Client: The target is a bacterial DNA polymerase subunit beta, possibly just one domain of it. Its sequence is: MSRTFRDLSEEEIKKYREALVKREKERKKAVERRFHKAWDLVRKMSKILHEKYHAKEVIVFGSMIDLSCFNEWSDIDIAIVGIPDDLYFKAVAEILSMSEDFDIDIVDVESCSESLKKVIMEKGIRI

The starting minibinder is: SYSRLIALVKTSGQAPREEILRLIREIEALIEEYQKQGPSEQLEYAIRALELKKRQLERKARR

What is the site like?

Consultant: A target helix offers a largely hydrophobic surface, including Y88, F89, V92, A93 and L96. Beside it lie a strand, I104 to D108, and loops bearing W73 and the acidic D75, D85, D86 and D103. All structures and binding effects here come from computation, not measurement.

Client: Would the variant with Q42->N and R48->Q hurt the binder's grip on the target?

Consultant: No, predicted binding holds about steady. In the binder's third helix, Q42 hydrogen-bonds to the backbone of target D86, which the shorter asparagine only grazes. Binder position 48 rests against target A93 with either side chain. Neither edit is kept.

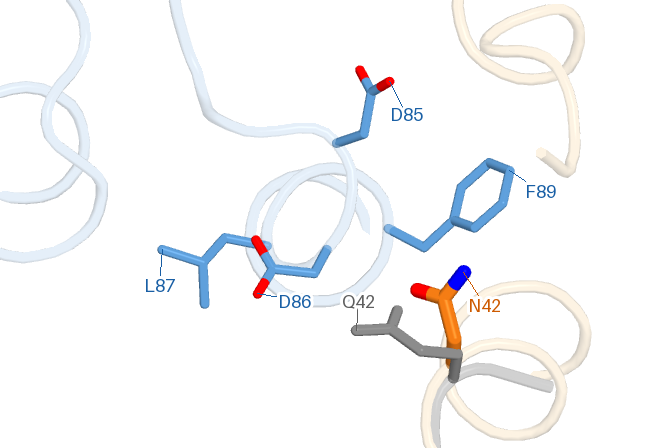
Q42->N near target D85, D86, L87 and F89, with the old side chain gray, the new one orange and target residues blue. Dashes in these pictures mark polar contacts in a single prediction; the text counts only contacts that most of the models share.

Client: Would L5->F tighten or loosen the grip?

Consultant: Tighten it, the predictions say. L5, in the binder's first helix, has no stable contact, whereas phenylalanine nestles against target Y88, F89 and V92. The binder shifts, and its R4 loses contact with target Y88 and salt bridges to D85 and D108. The aromatic packing apparently outweighs those losses, and this becomes the best design so far.

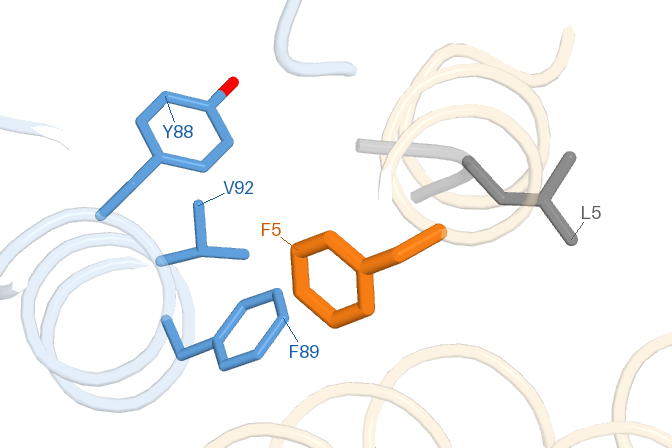
L5->F beside target Y88, F89 and V92.

Client: Tell me whether V9->A with A49->I raises, lowers or preserves binding.

Consultant: It lowers predicted binding sharply. Alanine at binder position 9 gives up valine's contact with target V92. Isoleucine at 49 reaches target F89 and L96 as well as V92 and A93, but binder F5 loses target Y88 and V92, and binder K10 loses V107. The added bulk may wedge the surfaces apart, though either edit could be responsible. Both are dropped.

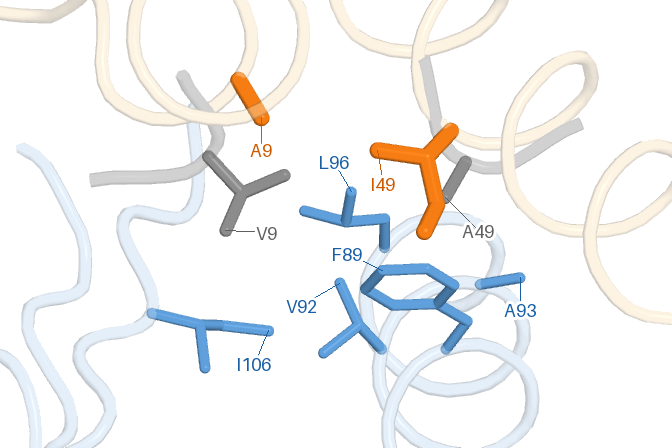
A49->I and V9->A with target F89, V92, A93, L96 and I106.

Client: Do L52->V and K53->H make this a better binder?

Consultant: No, a far worse one, as modelled. Binder L52 covers target L96 and S97, while valine reaches only L96. Binder K53 hydrogen-bonds to the target's I104 backbone and pairs with D105, and the shorter, mostly neutral histidine does neither. Both positions plausibly need their reach, and the edits are discarded.

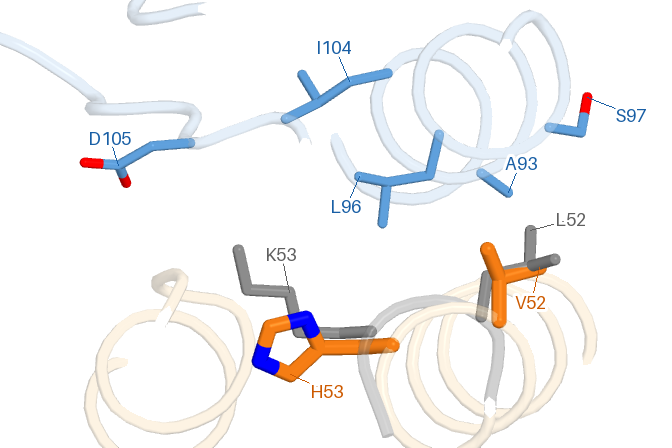
L52->V and K53->H with target L96, S97, I104 and D105.

Client: Would the variant with V9->T and K10->A hurt the grip?

Consultant: No, it is predicted to improve it. Threonine, shaped much like valine, retains the contact with target V92, and its backbone now hydrogen-bonds to that of target I106. Alanine touches target V107 as lysine does. Together they may let the end of the first helix settle against the target strand. Both join F5 in the best design so far.

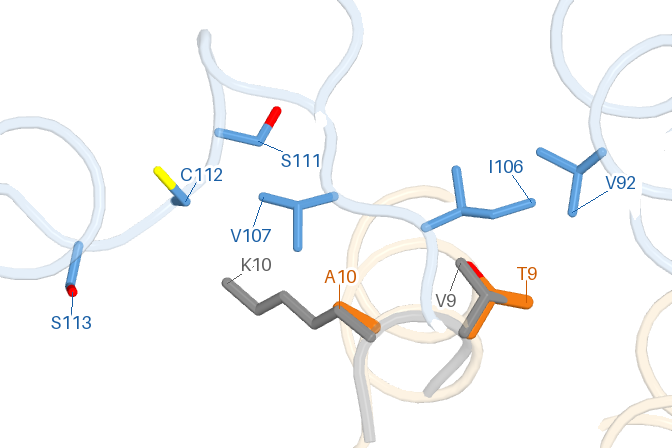
V9->T and K10->A near target V92, I106, V107 and S111.

Client: Would I6->A tighten or loosen the grip?

Consultant: Neither, going by the predictions. Binder I6 leans on target S111, while alanine only brushes S111 and I106. Meanwhile, binder A10 gains a backbone hydrogen bond with target I106, perhaps offsetting the lost packing. I6 stays.

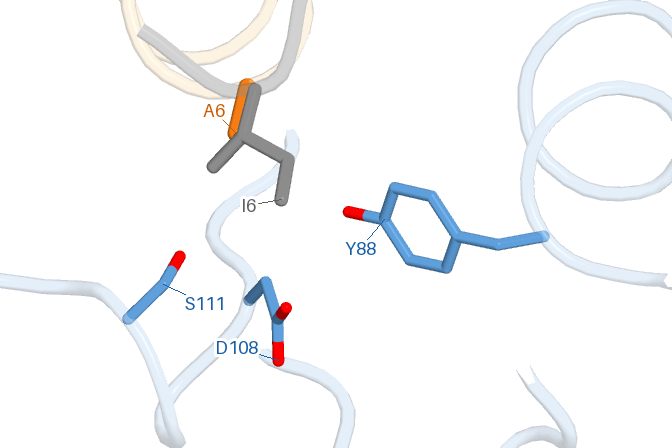
I6->A beside target Y88, D108 and S111.

Client: Does A10->L raise, lower or preserve binding?

Consultant: It lowers computed binding. Leucine still meets target V107, but binder T9 loses both its contact with target V92 and its backbone bond to I106. A larger side chain probably holds this stretch away from the strand, so A10 stays.

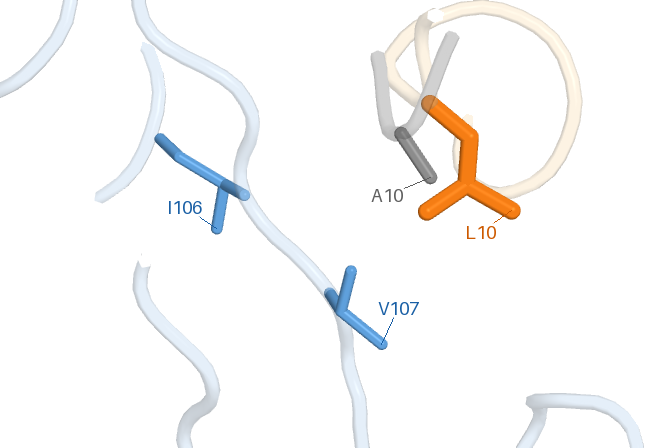
A10->L beside target I106 and V107.

Client: Do F5->I and T9->Y make this a better binder?

Consultant: No, a much worse one is predicted. Isoleucine keeps none of the ring's contacts with target Y88, F89 and V92. Tyrosine merely skims target D105, giving up threonine's hold on V92 and the I106 backbone. The variant may remove an anchor while overfilling a tight spot, and neither edit is kept.

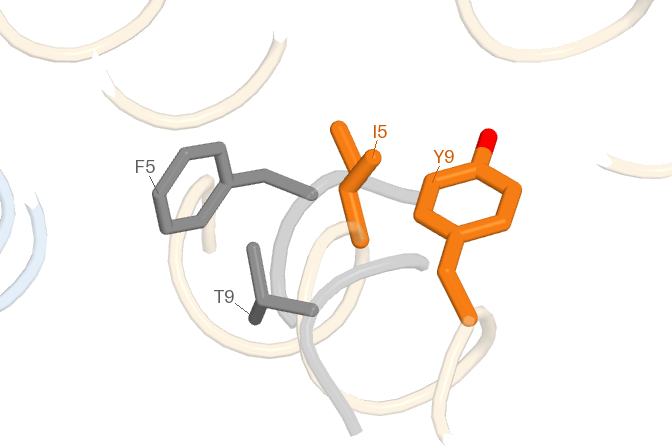
T9->Y and F5->I, with the old binder laid onto the new pose.

Client: Would A46->T with L52->H hurt the grip?

Consultant: Yes, it is expected to weaken binding greatly. Beforehand, binder A46 sits against target F89, and binder L52 against target L96 and S97. The variant cannot be placed reliably on the target, so there are no new contacts to interpret. More polar side chains may suit this greasy surface poorly. Both edits are dropped.

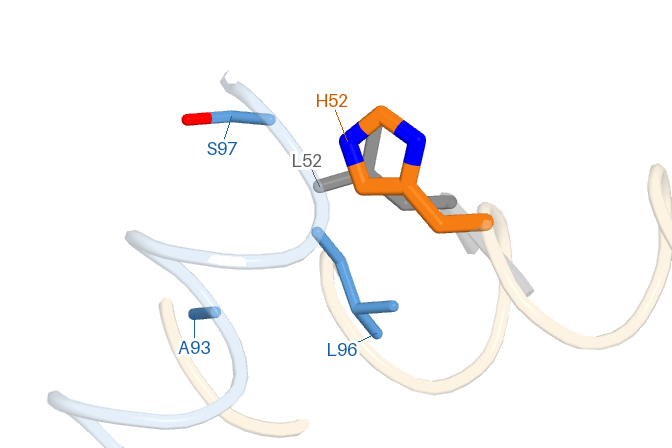
L52->H with target A93, L96 and S97.

Client: Would A49->K tighten or loosen the grip?

Consultant: Loosen it considerably, as modelled. Alanine fits against target V92 and A93. With lysine, the binder adopts a different pose, in which that side chain forms salt bridges with target D75, D77 and D105. A long, charged residue presumably cannot fit the original hydrophobic spot, and the new bridges do not appear to compensate. A49 stays.

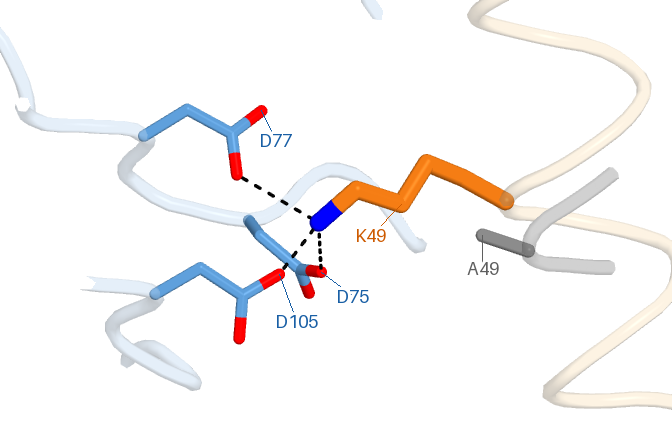
A49->K with target D75, D77 and D105, the old binder laid onto the new pose.

Client: Tell me whether Y45->Q with A46->V raises, lowers or preserves binding.

Consultant: It lowers predicted binding substantially. Binder position 45 still touches target F89 and K90, and 46 still touches F89. However, binder Q42 loses its bond to the target's D86 backbone, and binder A49 parts from target V92. Valine might prop the helix up, or glutamine might cover less surface than tyrosine. Neither is carried forward.

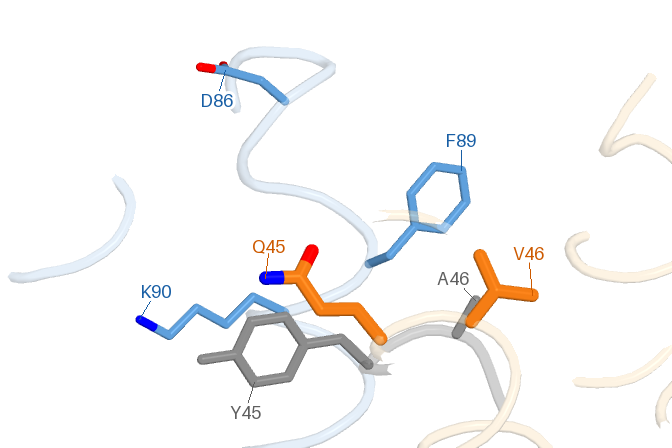
Y45->Q and A46->V near target D86, F89 and K90.

Client: Do F5->L and K60->R make this a better binder?

Consultant: No, a worse one, by prediction. Leucine holds target F89 but misses Y88 and V92. Arginine retains lysine's salt bridges to target D75 and D103, though neighboring binder R59 loses its own to D103. New hydrogen bonds elsewhere seem not to cover the cost, and both edits are discarded.

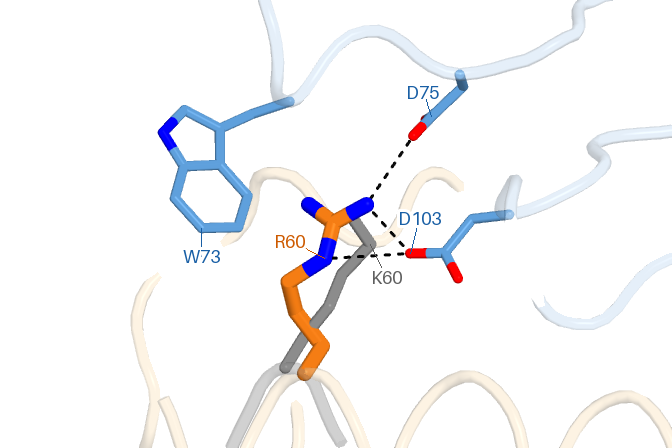
K60->R beside target W73, D75 and D103.

Client: Would the R63->H variant hurt the grip?

Consultant: No, binding is expected to stay about level. The binder's terminal R63 lies against target W73, whereas histidine finds no lasting partner, suggesting that this contact contributes little. The best design so far is unchanged.

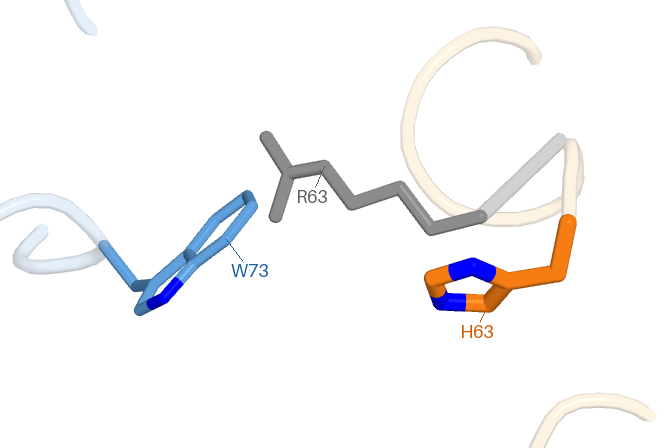
R63->H beside target W73.

Client: Would F5->L with K60->S tighten or loosen the grip?

Consultant: Loosen it, according to the predictions. Leucine again keeps only target F89, and serine trades salt bridges with target D75 and D103 for a hydrogen bond to D103. Both variants with F5->L fare worse, which points toward the missing ring, although position 60 may contribute. F5 and K60 stay.

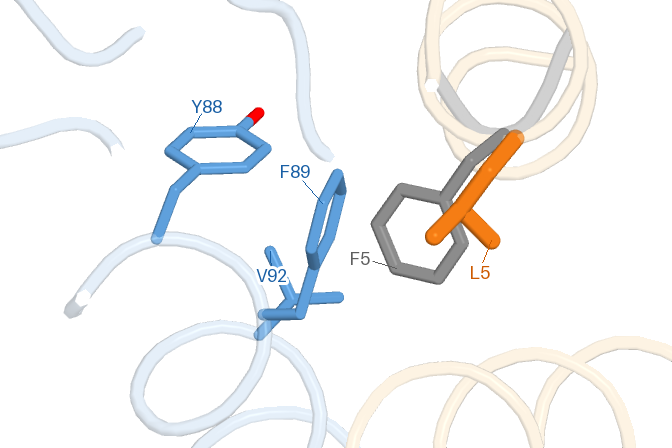
F5->L beside target Y88, F89 and V92.

Client: Does L52->E with K60->E raise, lower or preserve binding?

Consultant: It lowers modelled binding steeply. Binder E52 still lies on target L96 and S97, but puts a charge where leucine offers hydrocarbon. Binder E60 faces target D75 and D103, probably turning attraction into repulsion. Neither edit is kept.

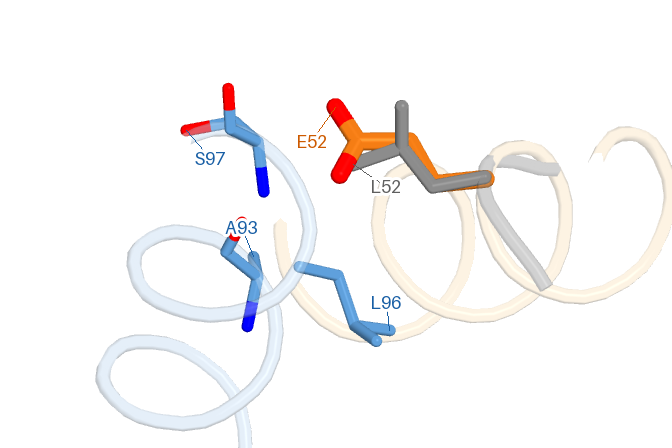
L52->E beside target A93, L96 and S97.

Client: Do Y2->M and T11->A make this a better binder?

Consultant: Yes, they are predicted to. Methionine rests on target F89 as tyrosine does, and binder loop position 11 hardly reaches target D105 either way, so the direct contacts don't explain the gain. Binder A10 does add a backbone hydrogen bond with target I106, which may help. Both edits are kept.

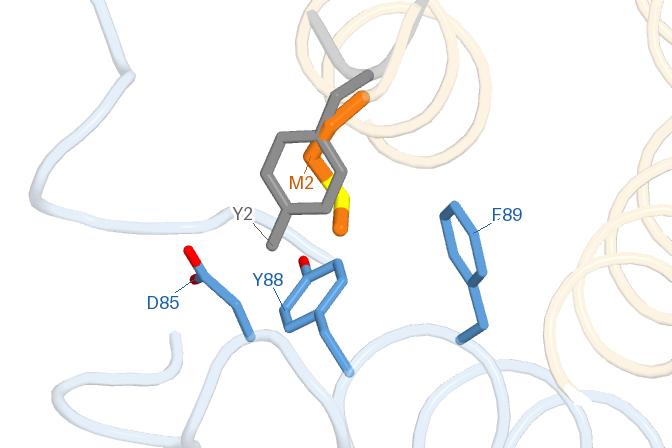
Y2->M near target D85, Y88 and F89.

Client: Which design is best overall?

Consultant: The one carrying Y2->M, L5->F, V9->T, K10->A and T11->A. It is predicted to bind far better than the start, with a confidently modelled interface. Its sequence is: SMSRFIALTAASGQAPREEILRLIREIEALIEEYQKQGPSEQLEYAIRALELKKRQLERKARR

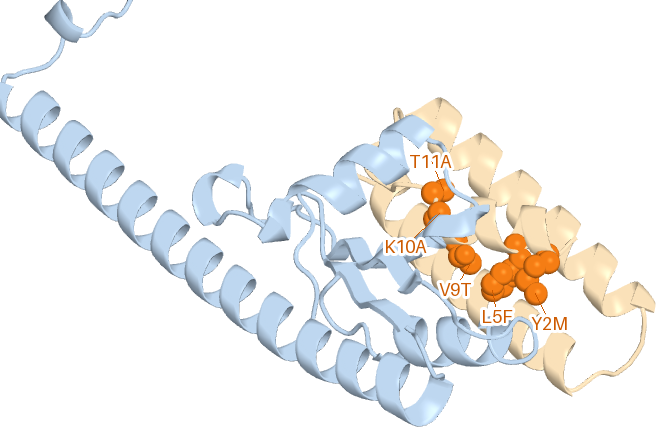
The whole final complex, target pale blue and binder pale orange, with side chains that differ from the start as orange spheres.

Client: So what does this target want from a binder?

Consultant: On the binder's first helix, the predictions favor phenylalanine at 5, spanning target Y88, F89 and V92, and compact residues at 9 and 10, whose backbones bond to target I106. M2 and A11 are favored as a pair.

On the third helix, they favor Y45 and a small A46 against target F89, a small A49 against target V92 and A93, and hydrophobic L52 on target L96. Positive side chains at binder 53 and 60 complement target D105, D75 and D103. Apart from A49, these third-helix preferences are inferred from paired edits.

Binder positions 6, 42, 48 and 63 appear tolerant of the edits tried. The predictions argue against losing the ring at 5, adding bulk at 9, 10, 46 or 49, making 52 shorter or polar, and placing negative charge opposite the target's aspartates.